# Designing a minibinder against a thioredoxin family protein: a worked example

A histidine sits on a helix of the target, among small and greasy neighbours. It can stack against a side chain or share a hydrogen bond, so what should a binder place around it? The target is a thioredoxin family protein from a Gammaproteobacteria bacterium, and the binder is an 86-residue minibinder.

Target sequence: MSRCAPPAGSDAPEVEVLIIGRGEAAERLKKRLNCAAGALGLRLTLEHLRDDVRAAELGARRGPLVLLNGIPIADGAEPVETIQARLHLAHEGEES

Starting binder sequence: QNPAKIDKKLEKKLAKELRKELKKLKKKMKKAGKKGSSIEAAKEALKIARKVMRKESGVAVSKFSKADRRRFIYILINIYDAIFLN

The histidine is H88 of the target. Its helix also offers A85, R86, L89 and A90, then runs into the acidic stretch E92, G93, E94. Nearby lie the strand residues I71 and P72 and the loop residue N69. The binder meets this surface mainly with its helices 2 and 3.

Everything here is computed: a model proposes the structures and judges the interfaces, and nothing is measured in a laboratory. Each step mutates the baseline, meaning the best design so far, and a mutant replaces the baseline only if it ranks higher.

## Step 1: Y80→F

Problem: Binder residue 80 lies on helix 3. Y80→F removes a hydroxyl and keeps the aromatic ring. Does the hydroxyl matter?

Solution: The mutation brings a predicted gain, and F80 joins the baseline. Y80 rests on the target's A85 and L89, and F80 does the same. A likely reason is that a purely nonpolar ring suits these two nonpolar residues better.

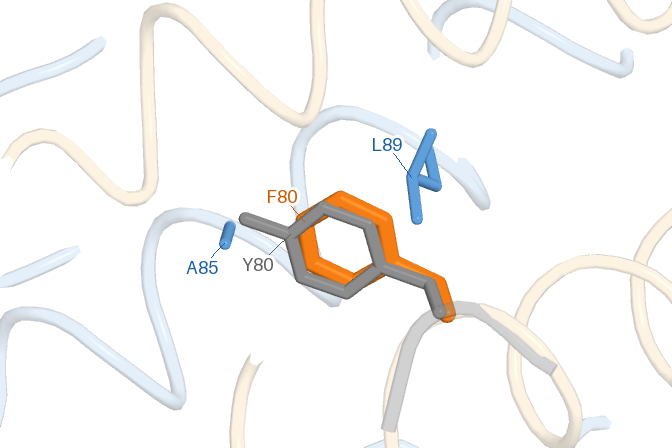
Y80→F in close-up, with the old side chain in gray, the new one in orange and target residues A85 and L89 in blue. Only one of the repeated predictions is pictured each time, with dashes for its possible hydrogen bonds; the description keeps to bonds found in a majority of the models.

## Step 2: G36→N

Problem: Binder residue 36 is in a loop, where glycine has no side chain. G36→N adds a polar one. Can it find a partner?

Solution: The mutant ranks level with the baseline, which stays as it is. G36 only grazes the target's E81, and N36 has no lasting contact at all. The position probably sits too far out on the rim to count for much.

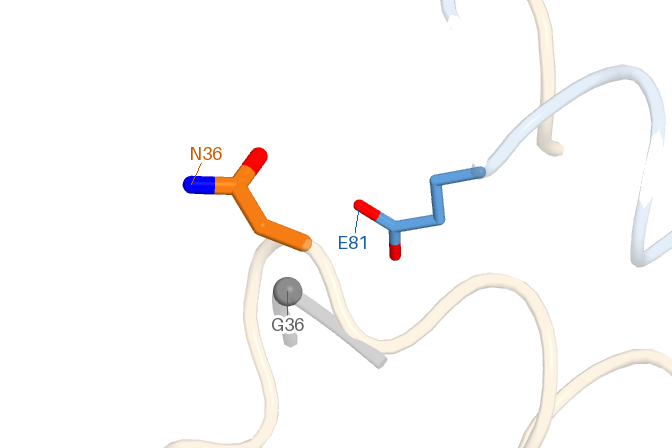
G36→N in close-up, with target residue E81.

## Step 3: R50→Q

Problem: R50 is on binder helix 2. R50→Q gives up a positive charge but keeps a side chain able to hydrogen-bond. Is the charge needed?

Solution: No real change is predicted, and R50 stays. The arginine side chain hydrogen-bonds to the backbone of the target's E92. Q50 loses that bond and has only a faint touch on S96. The contacts alone would suggest a loss, so they do not explain the level result.

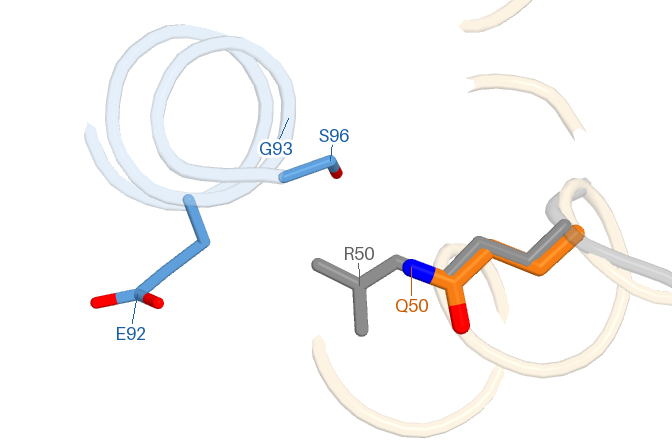
R50→Q in close-up, with target residues E92, G93 and S96.

## Step 4: A42→Y

Problem: A42 is on binder helix 2. A42→Y replaces one of the smallest side chains with a large aromatic one. Does more surface mean more binding?

Solution: This mutant is predicted to bind much more weakly, and A42 stays. In the baseline A42 nestles against the target's A85 and L89; with Y42 the model cannot settle on a reliable placement. The likely reason is size, with too little room here for a tyrosine.

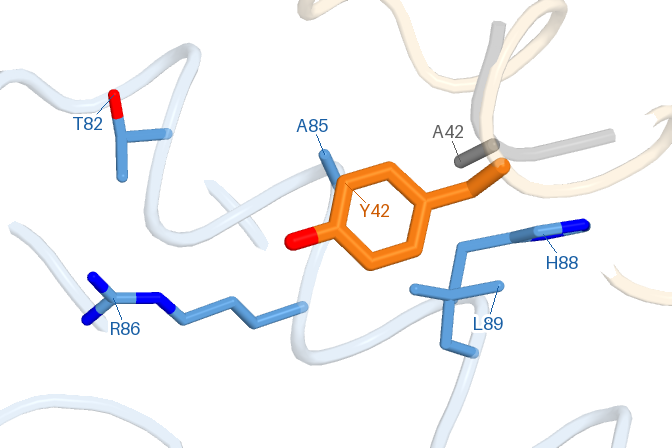
A42→Y in close-up, the variant laid onto the earlier design's pose, with target residues T82, A85, R86, H88 and L89.

## Step 5: I39→M + F80→Q

Problem: Two mutations come together. On helix 2, I39→M swaps a branched nonpolar side chain for a flexible one; on helix 3, F80→Q swaps an aromatic ring for a polar amide. Can the interface absorb both?

Solution: The pair costs a large predicted loss, and the baseline is kept. I39 touches the target's H88, while F80 covers A85 and L89. Neither replacement has a dependable modelled position. Putting a polar amide against A85 and L89 is a plausible part of the trouble, but the two mutations are not separated.

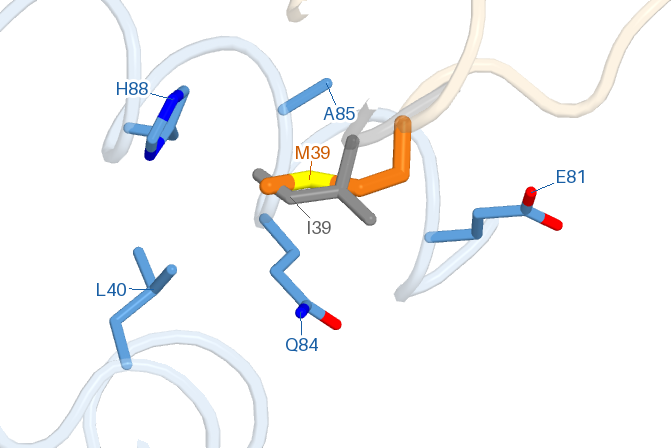
I39→M in close-up, with target residues L40, E81, Q84, A85 and H88.

## Step 6: K43→L + R50→S

Problem: Both mutations fall on binder helix 2, and both remove a positive charge. K43→L brings in a nonpolar side chain, R50→S a short polar one. How much do the charges matter together?

Solution: The double mutant ranks far lower, so K43 and R50 remain. K43 lies against the target's H88, and R50 hydrogen-bonds to the backbone of E92; the model gives no trustworthy placement for L43 or S50. R50→Q alone is neutral, but serine is not glutamine, so the blame cannot be assigned. Losing two positive charges near an acidic stretch may contribute.

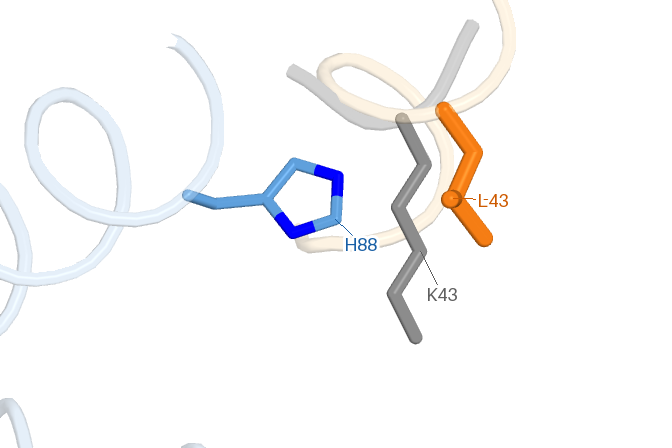
K43→L in close-up, the variant laid onto the earlier design's pose, with target residue H88.

## Step 7: L85→N

Problem: L85 is near the end of binder helix 3. L85→N trades a nonpolar side chain for a polar one of similar size. Does this spot need grease?

Solution: The prediction barely moves, and L85 stays. Leucine and asparagine both touch the target's T82. Threonine has both a methyl and a hydroxyl group, which may be why it accepts either neighbour.

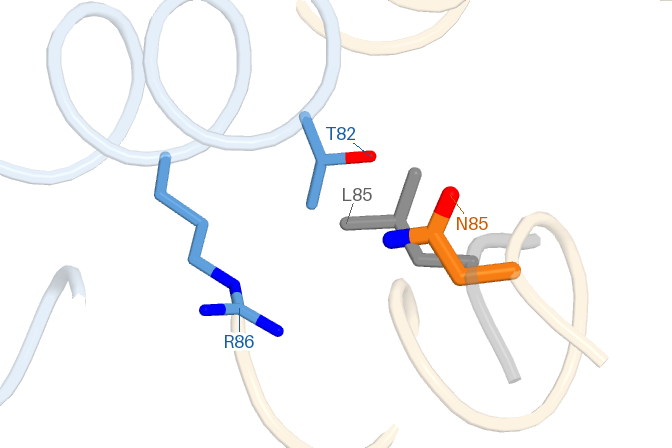
L85→N in close-up, with target residues T82 and R86.

## Step 8: F80→W

Problem: Position 80 on helix 3 now holds phenylalanine. F80→W keeps it aromatic but makes it larger. Is a bigger ring system better?

Solution: Tryptophan is predicted to weaken binding, and F80 stays. Both side chains touch the target's A85 and L89, so the contact list does not show where the loss arises. Tryptophan's extra bulk is a reasonable suspect.

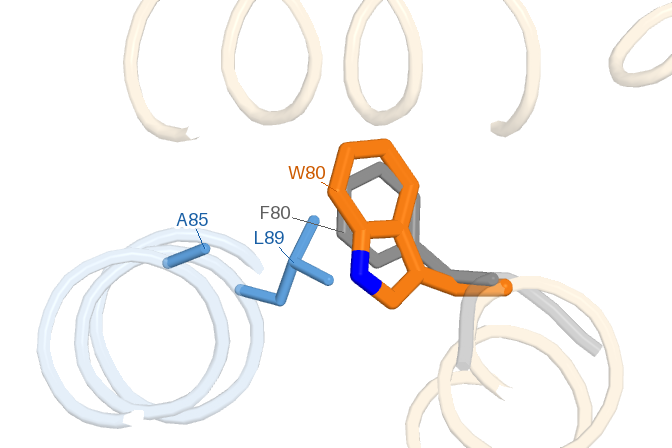
F80→W in close-up, with target residues A85 and L89.

## Step 9: R70→A + I73→Q

Problem: Two helix 3 residues change together. R70→A removes a long charged side chain, and I73→Q turns a nonpolar one polar. Can new polar contacts make up for what goes?

Solution: The pair ranks lower than the baseline, which is retained. R70 forms a salt bridge with the target's E94 and also touches N69 and I71; A70 merely brushes N69 and I71. I73 leans on I71, G93 and E94, whereas Q73 hydrogen-bonds to the backbone of A90 and touches A90 and G93. Binder residue L76 also gains L89. Losing the salt bridge is a likely cost, though the pair does not isolate it.

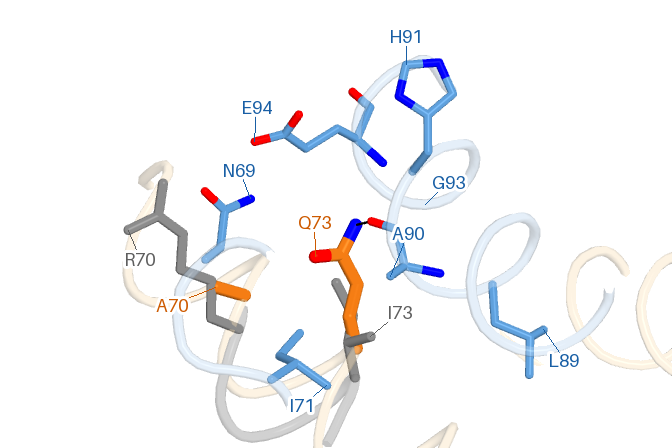
R70→A and I73→Q in close-up, with target residues N69, I71, L89, A90, H91, G93 and E94.

## Step 10: A42→R

Problem: Position 42 on helix 2 is tried again. A42→R introduces a long, positively charged side chain. Could it reach a partner of its own?

Solution: It does reach one, yet the mutant is predicted to bind more weakly, and A42 stays. R42 hydrogen-bonds to the target's H88 and touches A85, but gives up A42's contact with L89. Around it, S37 gains a hydrogen bond to E81 and L46 gains L89, while I39 and K43 lose H88 and L46 loses G93. The large side chain probably disturbs a closely fitted region.

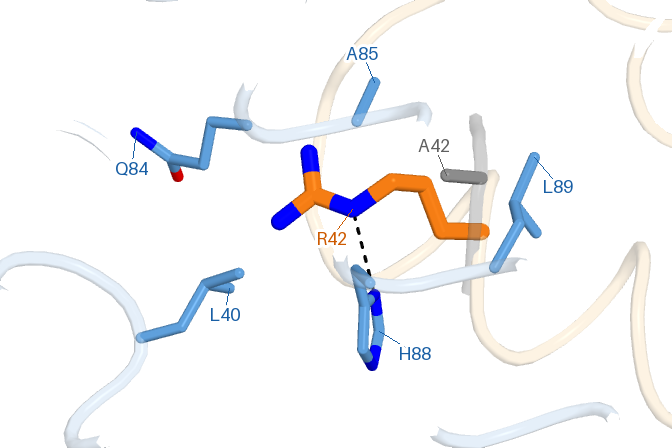
A42→R in close-up, with target residues L40, Q84, A85, H88 and L89.

## Step 11: I73→A

Problem: I73 of the binder, on helix 3, is now changed alone. I73→A trims it to a single methyl group. How much does the bulk contribute?

Solution: The mutant holds level, and I73 remains in the baseline. Isoleucine touches the target's I71, G93 and E94; alanine keeps only G93. Elsewhere, R69 gains a hydrogen bond to the backbone of E94 and V61 meets S96, while L46 loses G93 and Y74 loses P72. The new contacts may offset the lost ones.

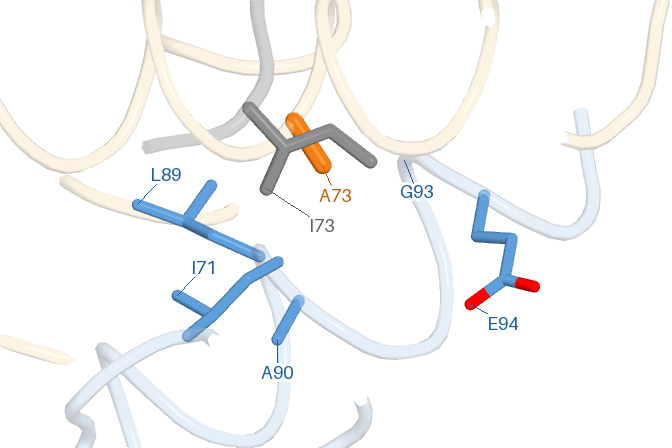
I73→A in close-up, with target residues I71, L89, A90, G93 and E94.

## Step 12: P3→Y + Y74→H

Problem: P3→Y puts an aromatic residue in a binder loop, and Y74→H replaces a phenol on helix 3 with a smaller, more polar ring. What does the pair do?

Solution: Together they are predicted to strengthen binding, and both enter the baseline. Neither P3 nor Y3 has a lasting contact with the target, and Y74 and H74 alike lie against I71 and P72. The contacts therefore do not explain the gain, and neither mutation can claim it alone.

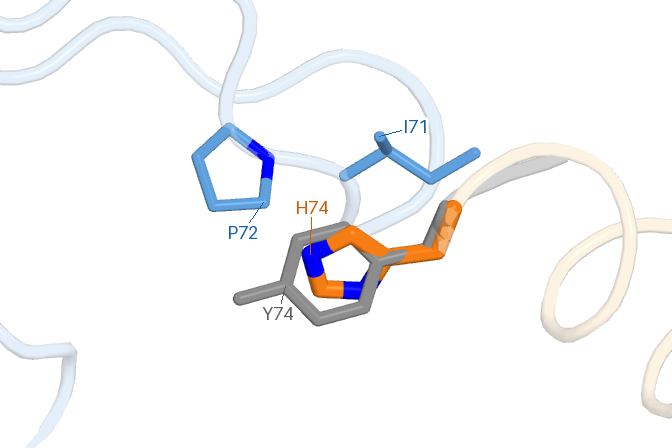
Y74→H in close-up, with target residues I71 and P72.

## Step 13: D81→S

Problem: D81 is on binder helix 3. D81→S replaces a negative charge with a small neutral hydroxyl. Which suits the target better?

Solution: Serine ranks higher, and S81 joins the baseline. D81 makes a salt bridge with the target's R86, and S81 makes a hydrogen bond to the same residue. Charge pairing alone would favor aspartate, so the contacts leave the gain unexplained.

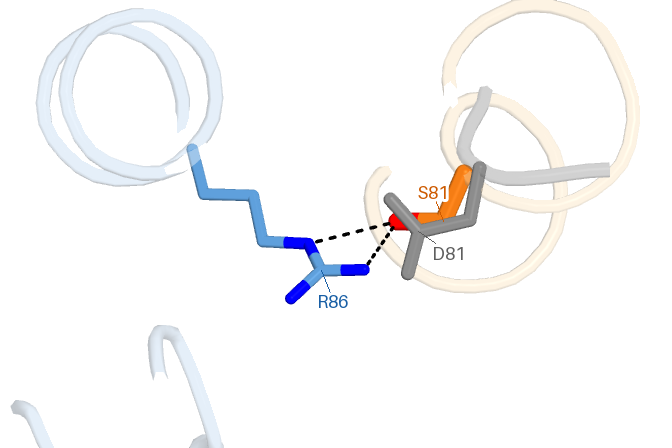
D81→S in close-up, with target residue R86.

## Step 14: L85→H

Problem: Position 85 on helix 3 returns. L85→H offers a polar aromatic ring in place of leucine. Does the ring add anything?

Solution: Nothing measurable changes in the prediction, and L85 stays. Leucine touches the target's T82 and R86; histidine keeps T82 and loses R86. As with asparagine, the position appears tolerant, perhaps because its contacts are few.

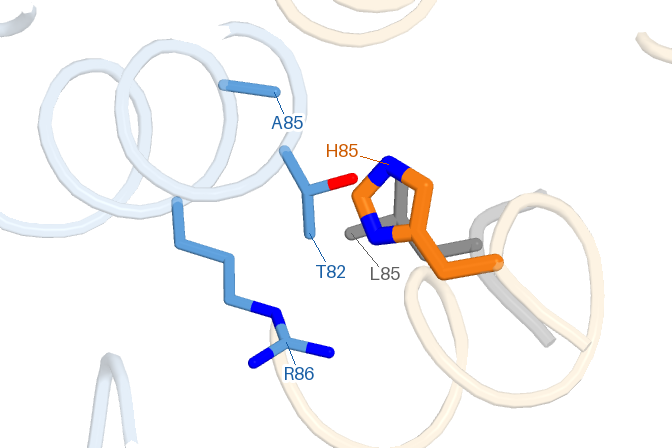
L85→H in close-up, with target residues T82, A85 and R86.

## Step 15: A42→D

Problem: A42→D puts a short, negatively charged side chain on binder helix 2. It is far smaller than tyrosine or arginine. Does it fit?

Solution: A predicted loss follows, and A42 stays. D42 hydrogen-bonds to the target's H88 but abandons A85 and L89. L46 gains L89 and L85 gains A85, while K43 loses H88, L46 loses G93, and R50 loses its hydrogen bond to the backbone of E92. A charge probably suits this nonpolar spot poorly, even with a histidine in reach.

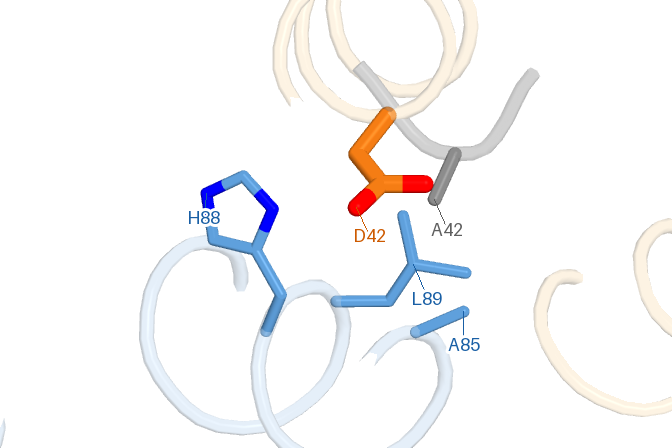
A42→D in close-up, with target residues A85, H88 and L89.

## Step 16: I77→F

Problem: I77 is on binder helix 3. I77→F exchanges a branched nonpolar side chain for a larger, flat aromatic one. Will any greasy residue do?

Solution: The predicted loss is large, and I77 stays. Isoleucine touches the target's R86, L89 and A90, while F77 leaves the model without a convincing placement. Since both side chains are nonpolar, size or shape is the likelier problem.

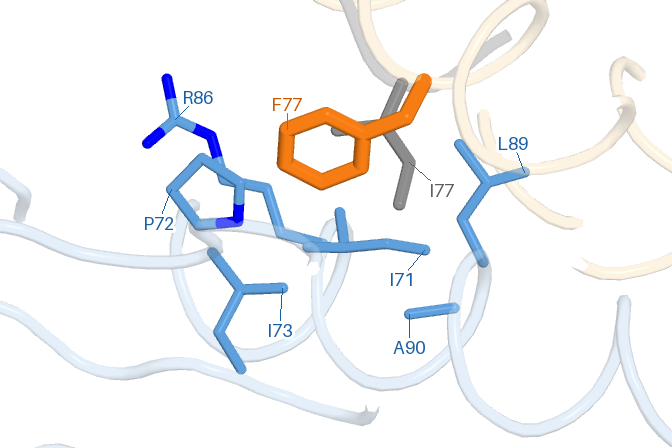
I77→F in close-up, with target residues I71, P72, I73, R86, L89 and A90.

## The design after the last step

The overall best is the baseline from step 13, carrying P3→Y, Y74→H, Y80→F and D81→S. It ranks far higher than the starting design, and its modelled interface is confident.

Final binder sequence: QNYAKIDKKLEKKLAKELRKELKKLKKKMKKAGKKGSSIEAAKEALKIARKVMRKESGVAVSKFSKADRRRFIHILINIFSAIFLN

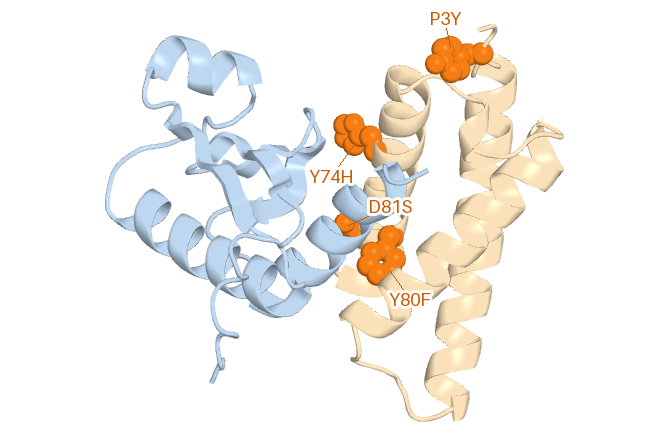
The whole final complex, with the target in pale blue, the binder in pale orange and the side chains that differ from the start as orange spheres.

## What this target wants from a binder

The predictions favor a close, nonpolar fit over A85, L89 and A90 of the target. Binder position 42 should stay small: tyrosine, arginine and aspartate all rank lower than alanine, even when a new hydrogen bond to H88 forms. Position 80 favors phenylalanine over both tyrosine and tryptophan; glutamine appears only in a failed pair. Position 77 favors isoleucine over phenylalanine.

Toward R86, serine at position 81 is preferred to aspartate. Against I71 and P72, histidine at position 74 is a reasonable choice, though its benefit is not separated from that of P3→Y.

Near the acidic stretch, R70 pairs with E94 and R50 reaches the backbone of E92. Keeping these positive side chains is sensible but not proven necessary: R50→Q is neutral, and R70 is tested only in a pair. I39 and K43, beside H88, likewise change only in pairs that fail.

Positions 36 and 85 tolerate the changes tried, and position 73 accepts alanine, so they offer room for other design goals. Above all, the predictions advise against forcing bulk or charge into position 42, and against counting contacts as a substitute for fit.